# Mutating a minibinder against Treponema denticola SpoVG

A tyrosine offers both an aromatic ring and a hydroxyl from one strand of the target, the putative septation protein SpoVG of Treponema denticola. The site around it mixes hydrophobic, polar and charged side chains.

Target sequence: MEITEVRVQRVSPGNSLKAYANITFDDCFVLHNVRVIEGNDGLYIGMPSRKLSNGEFKNIAHPITAEFREKMTKAVLEVYEKTPIMPGQEAEI

The starting minibinder, 65 residues with two helices: SRSARLDRLGNEMDAAFRRYQRDLRYAREILGSPAAVRRVNRDFDRELNRLMHEYDAVQAEPEDD

Computed backbone of the complex, before any changes:
């Protein structure tokens, strides 16, 4: 399964959430709401999740192998680091 | 202070990632267990989501001088 497109939309500064990403697989399936999250020393990705009534989060979609998670992480962060802040850029949720 | 709390939460995210890398390496290389890999990934996702939301909530708090 190949990642065929990654689109990144940066969000407002000052939060740990830095961007949303959409990942297209094999030109036929898109995953929305992958998140780019910044700690003090690194960037991480979060999988799309739903907040449950008890306040916990459950992934809606996720990789089931470490190798594919790393592939997704690398692809998203490479695009994020190359994505400029552009006037009029609009976040889609 | 709020600044100190935010710094600690950011450090917790970094620490959670280091723990994830260590546990993932063990699950893959020592155990050879796909089920253990899935558990390690799920635990990291849960922890990272919690820390991210807590960080953003603390940042949104009003600060009294």
């Amino acid at each position: 399964m190949e990642i065929t497109e990654v689109r990144v939309q940066r969000v407002s500064p000052g939060n740990s959430l830095k961007a949303y990403a959409n990942i297209t697989f094999d030109d036929c399936f898109v995953l929305h709401n992958v998140r780019v999250i910044e700690g003090n020393d690194g960037l991480y990705i979060g999988m799309p999740s739903r907040k449950l009534s008890n306040g916990e989060f459950k992934n809606i979609a996720h990789p089931i192998t470490a190798e594919f998670r790393e592939k997704m992480t690398k692809a998203v962060l490479e695009v994020y680091e190359k994505t400029p802040i552009m006037p009029g850029q609009e976040a889609e949720i | 202070s709020r600044s100190a709390r935010l710094d600690r939460l950011g450090n917790e995210m970094d620490a959670a990632f280091r723990r994830y890398q260590r546990d993932l390496r063990y699950a893959r290389e020592i155990l050879g267990s796909p089920a253990a890999v899935r558990r390690v990934n799920r635990d990291f996702d849960r922890e990272l989501n919690r820390l991210m939301h807590e960080y953003d909530a603390v940042q949104a708090e009003p600060e009294d001088d």

All structures here are computed rather than measured, as is every judgment of whether a mutation helps, harms or leaves binding alone. Each mutant is made from the best design so far, called the template, and compared with it. Mutations are always in the binder.

1. Do Gly10Asn in helix 1 and Leu48Phe in helix 2 compromise binding relative to the starting design, which has no reliable placement on the target? Yes, they are predicted to compromise it, and the template stays. The mutant cannot be placed reliably either, so no contacts explain the result.

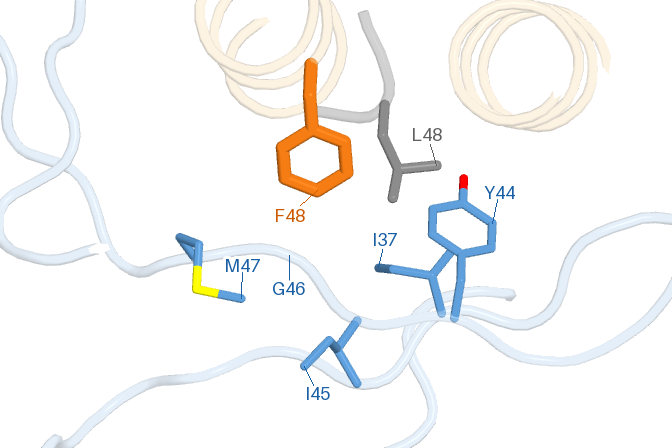
Leu48Phe is shown with the old side chain gray, the new one orange, and target Ile37, Tyr44 and Met47 among the residues in blue. Throughout, dashed lines are the polar contacts of just the one model drawn; the text counts only contacts that most of the models share.

2. Does Gln59Lys, late in helix 2 and with no established contacts to lose, raise, lower or preserve binding? It is predicted to preserve it, and the template is unchanged. Lys59 only grazes target Ser12, probably too lightly to matter.

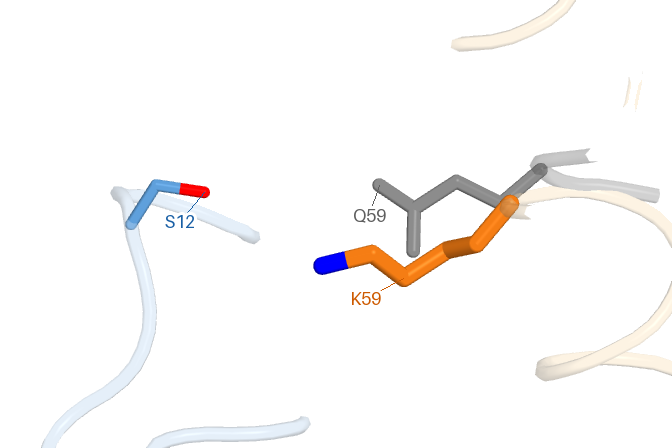
Gln59Lys appears with target Ser12, the old binder overlaid on the new pose.

3. How would Gln59Glu, an acid in place of the same glutamine, change the interaction with the target? It would be expected to weaken it, so Gln59 stays. Neither design settles into a dependable pose, which leaves the cause unclear.

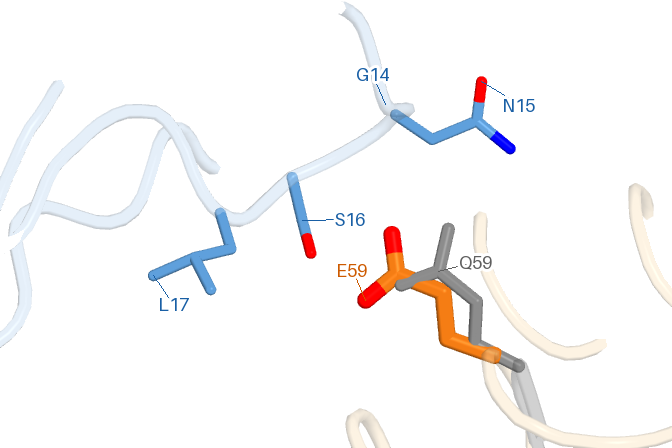
Gln59Glu appears with target Gly14 through Leu17, the old binder overlaid on the new pose.

4. Do Phe17Tyr in helix 1 and Arg50Pro in helix 2, at positions with no defined partners, compromise binding? No, the predicted improvement is large, and this mutant becomes the template. The binder now has a defined pose, with Tyr17 against target Tyr44 and Pro50 against target Phe57. Proline often strains a helix, but its nonpolar ring can suit an aromatic face. This comparison alone cannot divide the credit.

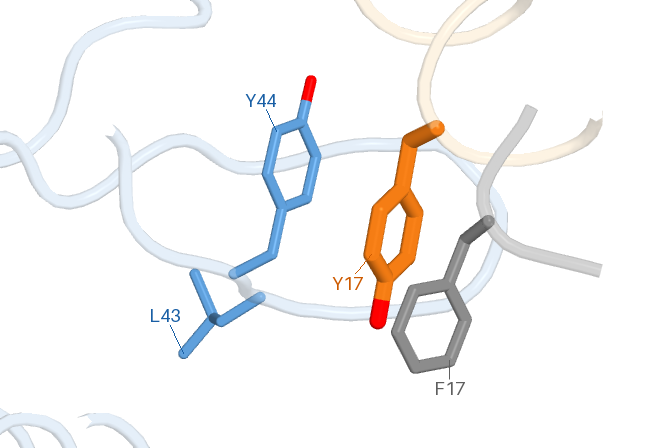
Phe17Tyr is shown beside target Leu43 and Tyr44.

5. Binder Asp14 rests on the target loop at Gly39 and Asn40, hydrogen bonding to the Asn40 backbone and side chain near the like-charged Asp41. Binder Gln59 brushes target Ser12, Asn15 and Leu17. Do Asp14Ser and Gln59Ile raise, lower or preserve binding? They preserve predicted binding and are not kept. Ser14 retains the bond to the Asn40 backbone, while Ile59 has no lasting partner. A small polar residue may be enough at position 14.

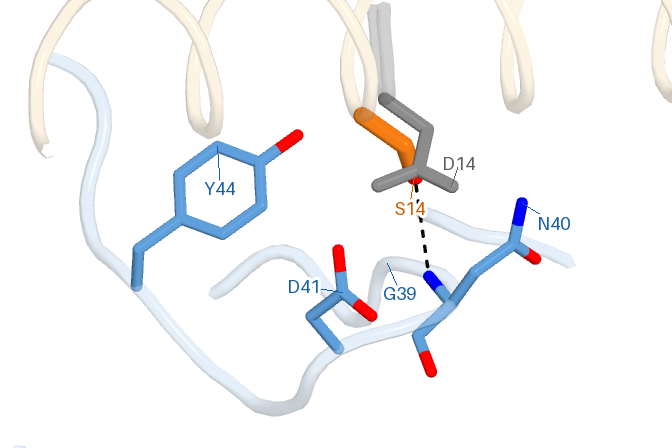
Asp14Ser is shown with target Gly39, Asn40, Asp41 and Tyr44.

6. In helix 1, Tyr17 lies against target Tyr44, and Arg18 skims target Asn40 and Asp41. How would Tyr17Phe with Arg18His change the interaction? The modelling suggests little change, and the template stands. Phe17 keeps the ring contact, and His18 hydrogen bonds to target Asp41. That bond brings no evident net gain, perhaps because water competes for such loop contacts.

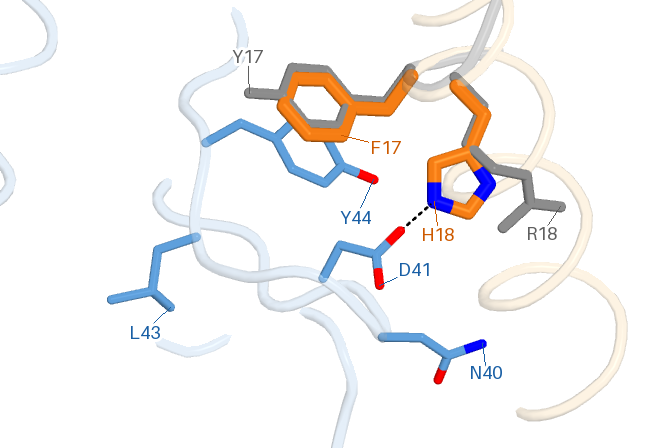
Arg18His and Tyr17Phe appear with target Asn40, Asp41, Leu43 and Tyr44.

7. Binder Asp14 holds target Asn40, while Asp45 in helix 2 hydrogen bonds to target Asn59 and forms a salt bridge with target Arg69. Do Asp14His and Asp45Trp compromise binding? Yes, predicted binding falls sharply, and both aspartates stay. The mutant has no dependable pose. Bulky rings may fit poorly where short acids made polar contacts, though either mutation could be responsible.

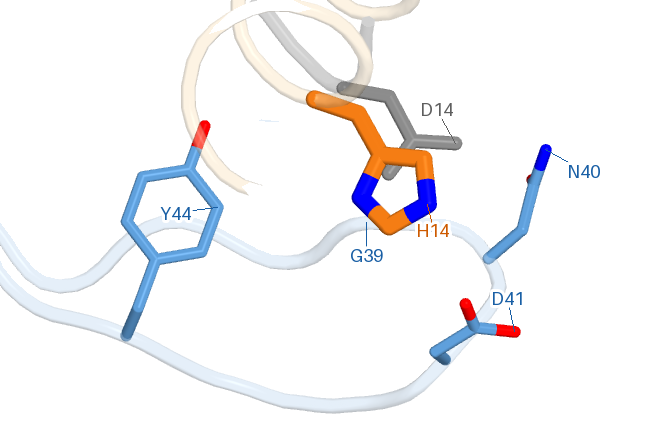
Asp14His is shown with target Gly39, Asn40, Asp41 and Tyr44.

8. Binder Phe44, in helix 2, leans on target Tyr44 and Arg69. Does Phe44Thr raise, lower or preserve binding? It greatly lowers computed binding and is discarded. Thr44 makes no persistent contact. Binder Met13 also loses target Ile37 and Tyr44, although the start of helix 1 picks up target Asn15. Threonine is probably too short to replace a ring that helps seat both helices.

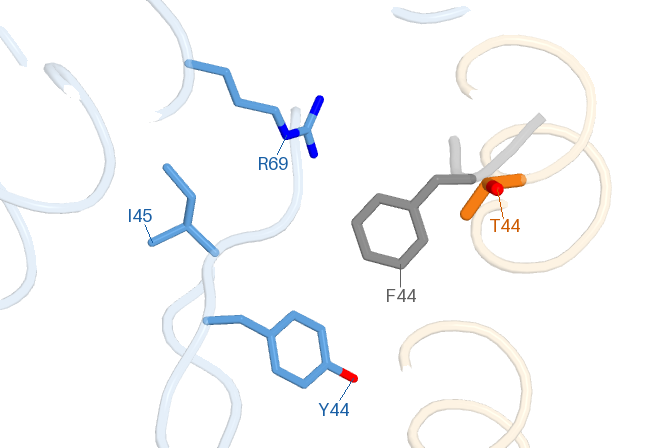
Phe44Thr appears with target Tyr44, Ile45 and Arg69.

9. Binder Asp56, in helix 2, hydrogen bonds to target Tyr20 and pairs with the charge of target Arg35. How would Asp56Arg change the interaction? It is predicted to weaken it severely, so Asp56 remains. No reliable pose survives. The likely reason is that the mutation removes a hydrogen bond acceptor and brings a long, positive side chain toward another arginine.

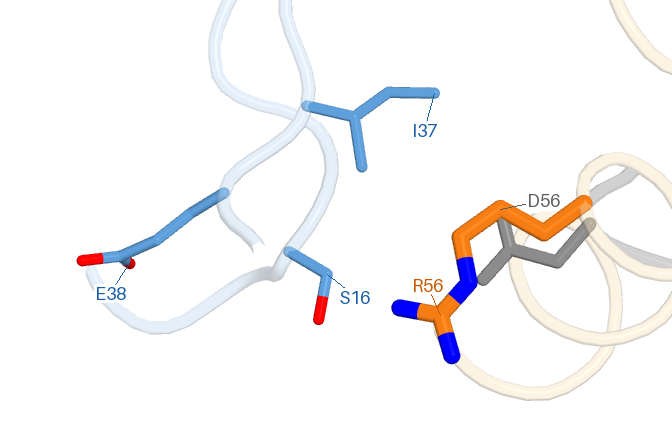
Asp56Arg appears with target Ser16, Ile37 and Glu38, the old binder overlaid on the new pose.

10. In helix 2, Asn41 lightly touches target Thr65, Ala66 and Arg69, while Asn49 hydrogen bonds to target Ser49 and Asn59 and meets target Phe57. Do Asn41Lys and Asn49Asp compromise binding? Yes, the predicted loss is large, and neither is kept. The binder can no longer be placed with confidence. Lys41 might repel target Arg69, and Asp49 lacks the amide's hydrogen bond donor, but these effects cannot be separated.

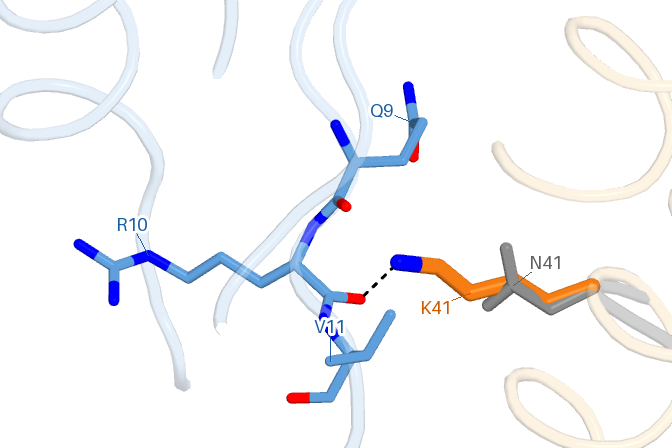
Asn41Lys appears with target Gln9, Arg10 and Val11, the old binder overlaid on the new pose.

11. Binder Arg42, in helix 2, has no consistent target partner. Does Arg42Asp raise, lower or preserve binding? It raises predicted binding and joins the template. Asp42 itself only grazes target His62, but neighbouring binder Asn41 gains hydrogen bonds to target Arg69 and the backbone of target Pro63. Binder Val37 loses target Ala66. The benefit may be indirect, with a shorter, negative residue letting this stretch settle near target Arg69.

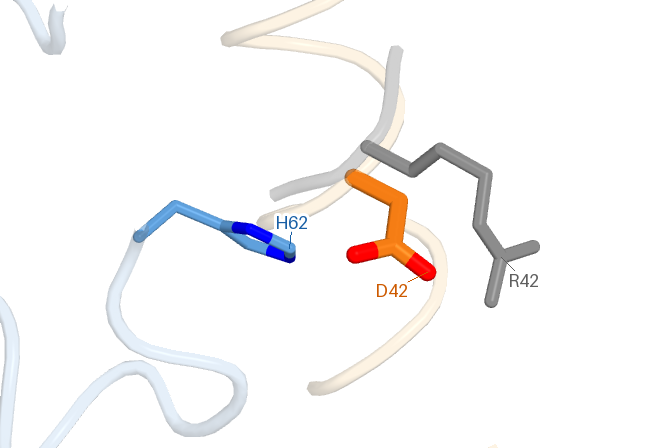
Arg42Asp is shown beside target His62.

12. Binder Tyr20, in helix 1, just reaches target Ala66 and Arg69, and binder Asn49 still bonds to target Ser49 and Asn59. How would Tyr20Lys with Asn49Ser change the interaction? They are predicted to strengthen it slightly, and both enter the template. The new serine keeps the bond to target Ser49 and the contact with target Phe57, but loses target Asn59. Lys20 sits near the like charge of target Arg69. These contacts do not readily explain the small gain.

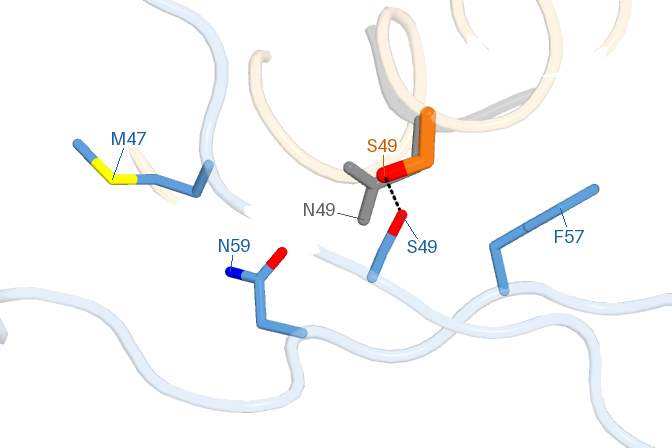
Asn49Ser appears with target Met47, Ser49, Phe57 and Asn59.

13. Binder Tyr17 still rests on target Tyr44. Does Tyr17Phe alone compromise binding? No, it matches the template in the prediction, and Tyr17 stays. Phe17 makes the same ring contact, so the hydroxyl appears dispensable. This hints that Arg50Pro mattered more in the fourth mutant, although the surrounding sequence has since changed.

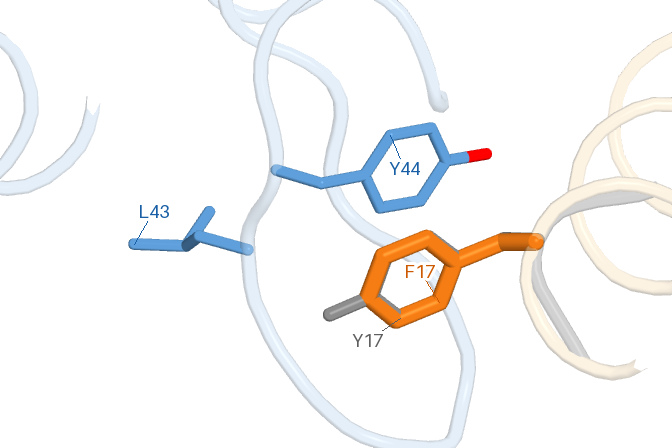
Tyr17Phe is shown beside target Leu43 and Tyr44.

14. Binder Asp45 engages target Asn59 and Arg69. Farther along helix 2, His53 hydrogen bonds to the backbone and side chain of target Ser49 and lies against target Phe57. Do Asp45Phe and His53Tyr raise, lower or preserve binding? They lower modelled binding substantially and are dropped. Phe45 contacts target Met47, His62, Pro63 and Arg69, and Tyr53 contacts target Lys51 and Phe57. The added packing apparently cannot repay the lost salt bridge and hydrogen bonds.

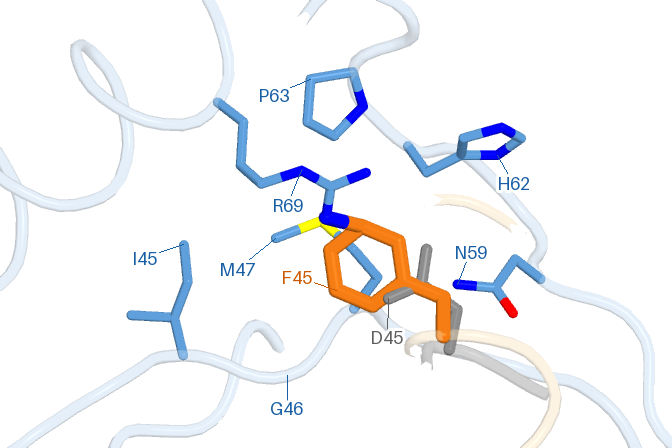
Asp45Phe appears with target residues including Met47, Asn59, His62, Pro63 and Arg69.

15. Binder Met13, in helix 1, touches target Ile37 and bonds through its backbone to target Tyr44, while binder His53 holds target Ser49. How would Met13Leu with His53Tyr change the interaction? They would be expected to weaken it, so the template stands. Leu13 keeps the backbone bond but loses target Ile37, and Tyr53 again packs against target Lys51 and Phe57 without bonding to target Ser49. Leucine's shorter reach, the missing histidine bonds or both may account for the loss.

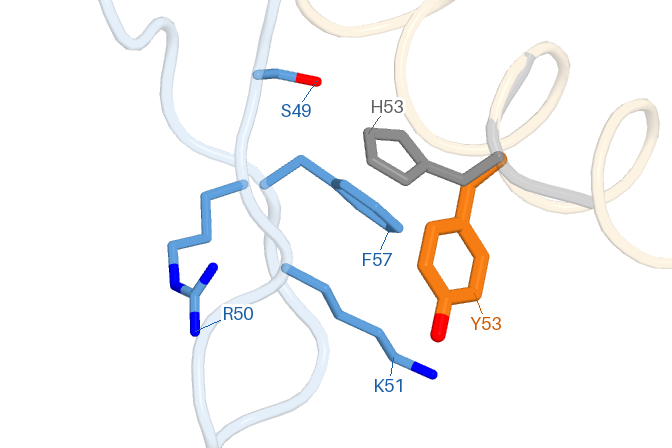
His53Tyr is shown with target Ser49, Arg50, Lys51 and Phe57.

16. Binder Asn41 now lies against target Arg69, and binder His53 spans target Ser49 and Phe57. Do Asn41Gln and His53Asp compromise binding? Yes, by a wide predicted margin, and neither is adopted. No trustworthy pose remains. Aspartate lacks histidine's ring and its ability to donate a hydrogen bond, which may matter, but the longer amide at position 41 could also contribute.

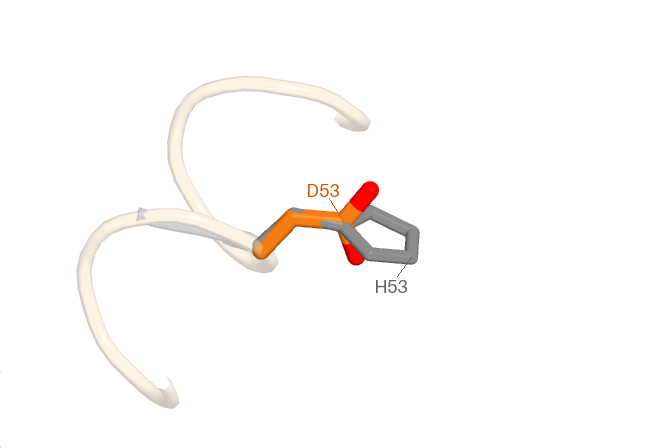
His53Asp is shown with the old binder overlaid on the new pose.

17. Binder Pro50 sits against target Phe57. Does Pro50Ala raise, lower or preserve binding? It lowers predicted binding steeply, so Pro50 stays. Ala50 still touches target Phe57, but binder Met13 loses target Ile37, binder Arg28 loses its salt bridge with target Glu70, and binder Met52 trades target Gly46 for Leu17. These scattered changes suggest that proline shapes helix 2 in a way that positions the wider interface.

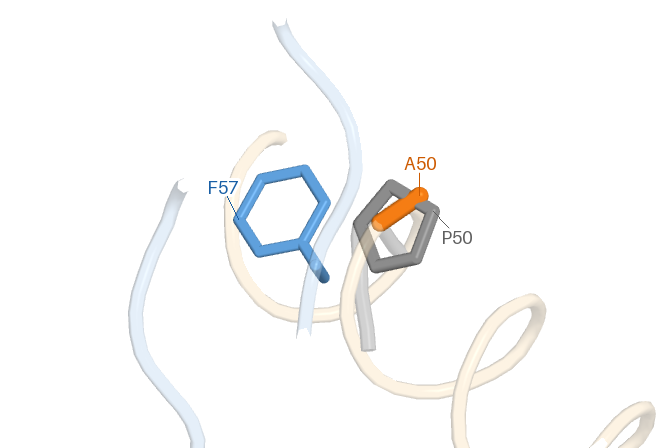
Pro50Ala is shown beside target Phe57.

18. Binder Tyr55, in helix 2, rests on target Ser16 and Leu17 and hydrogen bonds to the Ser16 backbone. How would Tyr55Thr change the interaction? By the prediction it likely wouldn't, and Tyr55 is retained. Thr55 still contacts target Leu17, and binder Leu6 gains target Asn15. This loop seems not to require the ring or its hydrogen bond.

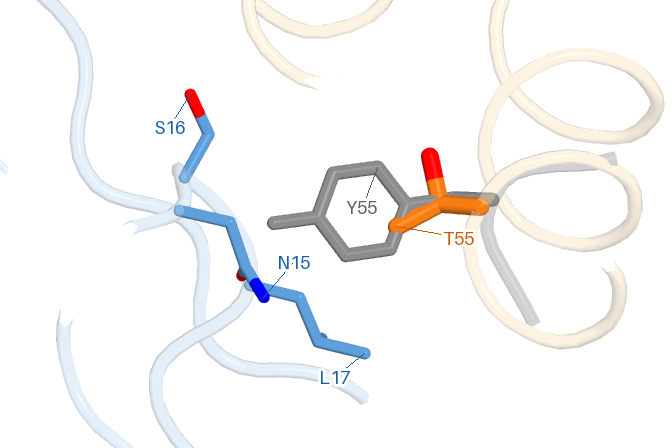
Tyr55Thr appears with target Asn15, Ser16 and Leu17.

The best design overall is the twelfth mutant, carrying Phe17Tyr, Tyr20Lys, Arg42Asp, Asn49Ser and Arg50Pro. It is predicted to bind far better than the start, with moderate confidence in the modelled interface.

Final sequence: SRSARLDRLGNEMDAAYRRKQRDLRYAREILGSPAAVRRVNDDFDRELSPLMHEYDAVQAEPEDD

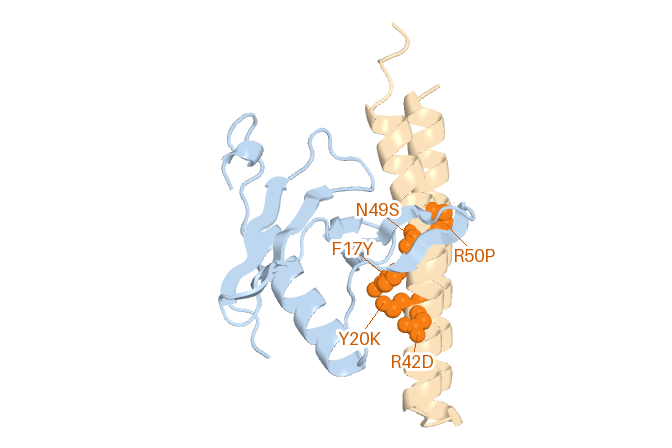
The final complex shows the target in pale blue and the binder in pale orange, with side chains that differ from the start as orange spheres.

The predictions favor a binder that surrounds target Tyr44 and Ile37 with hydrophobic side chains. Binder Phe44 and either tyrosine or phenylalanine at position 17 supply the rings, with Met13, Leu48 and Met52 alongside. Next to target Phe57, proline at binder position 50 is strongly preferred to alanine.

Around that patch, the predictions favor matched polar partners, most clearly binder Asp56 for target Tyr20 and Arg35. Binder Asp45 for target Asn59 and Arg69, and binder His53 for target Ser49, also look worth keeping, though both were changed only in pairs. Aspartate is preferred to arginine at binder position 42, small polar residues suit positions 14 and 49, and positions 18, 55 and 59 allow some variation.

The changes they disfavor are shrinking binder Phe44 to threonine, giving up Pro50, reversing the charge of Asp56, and trading the polar bonds of Asp45 and His53 for aromatic bulk.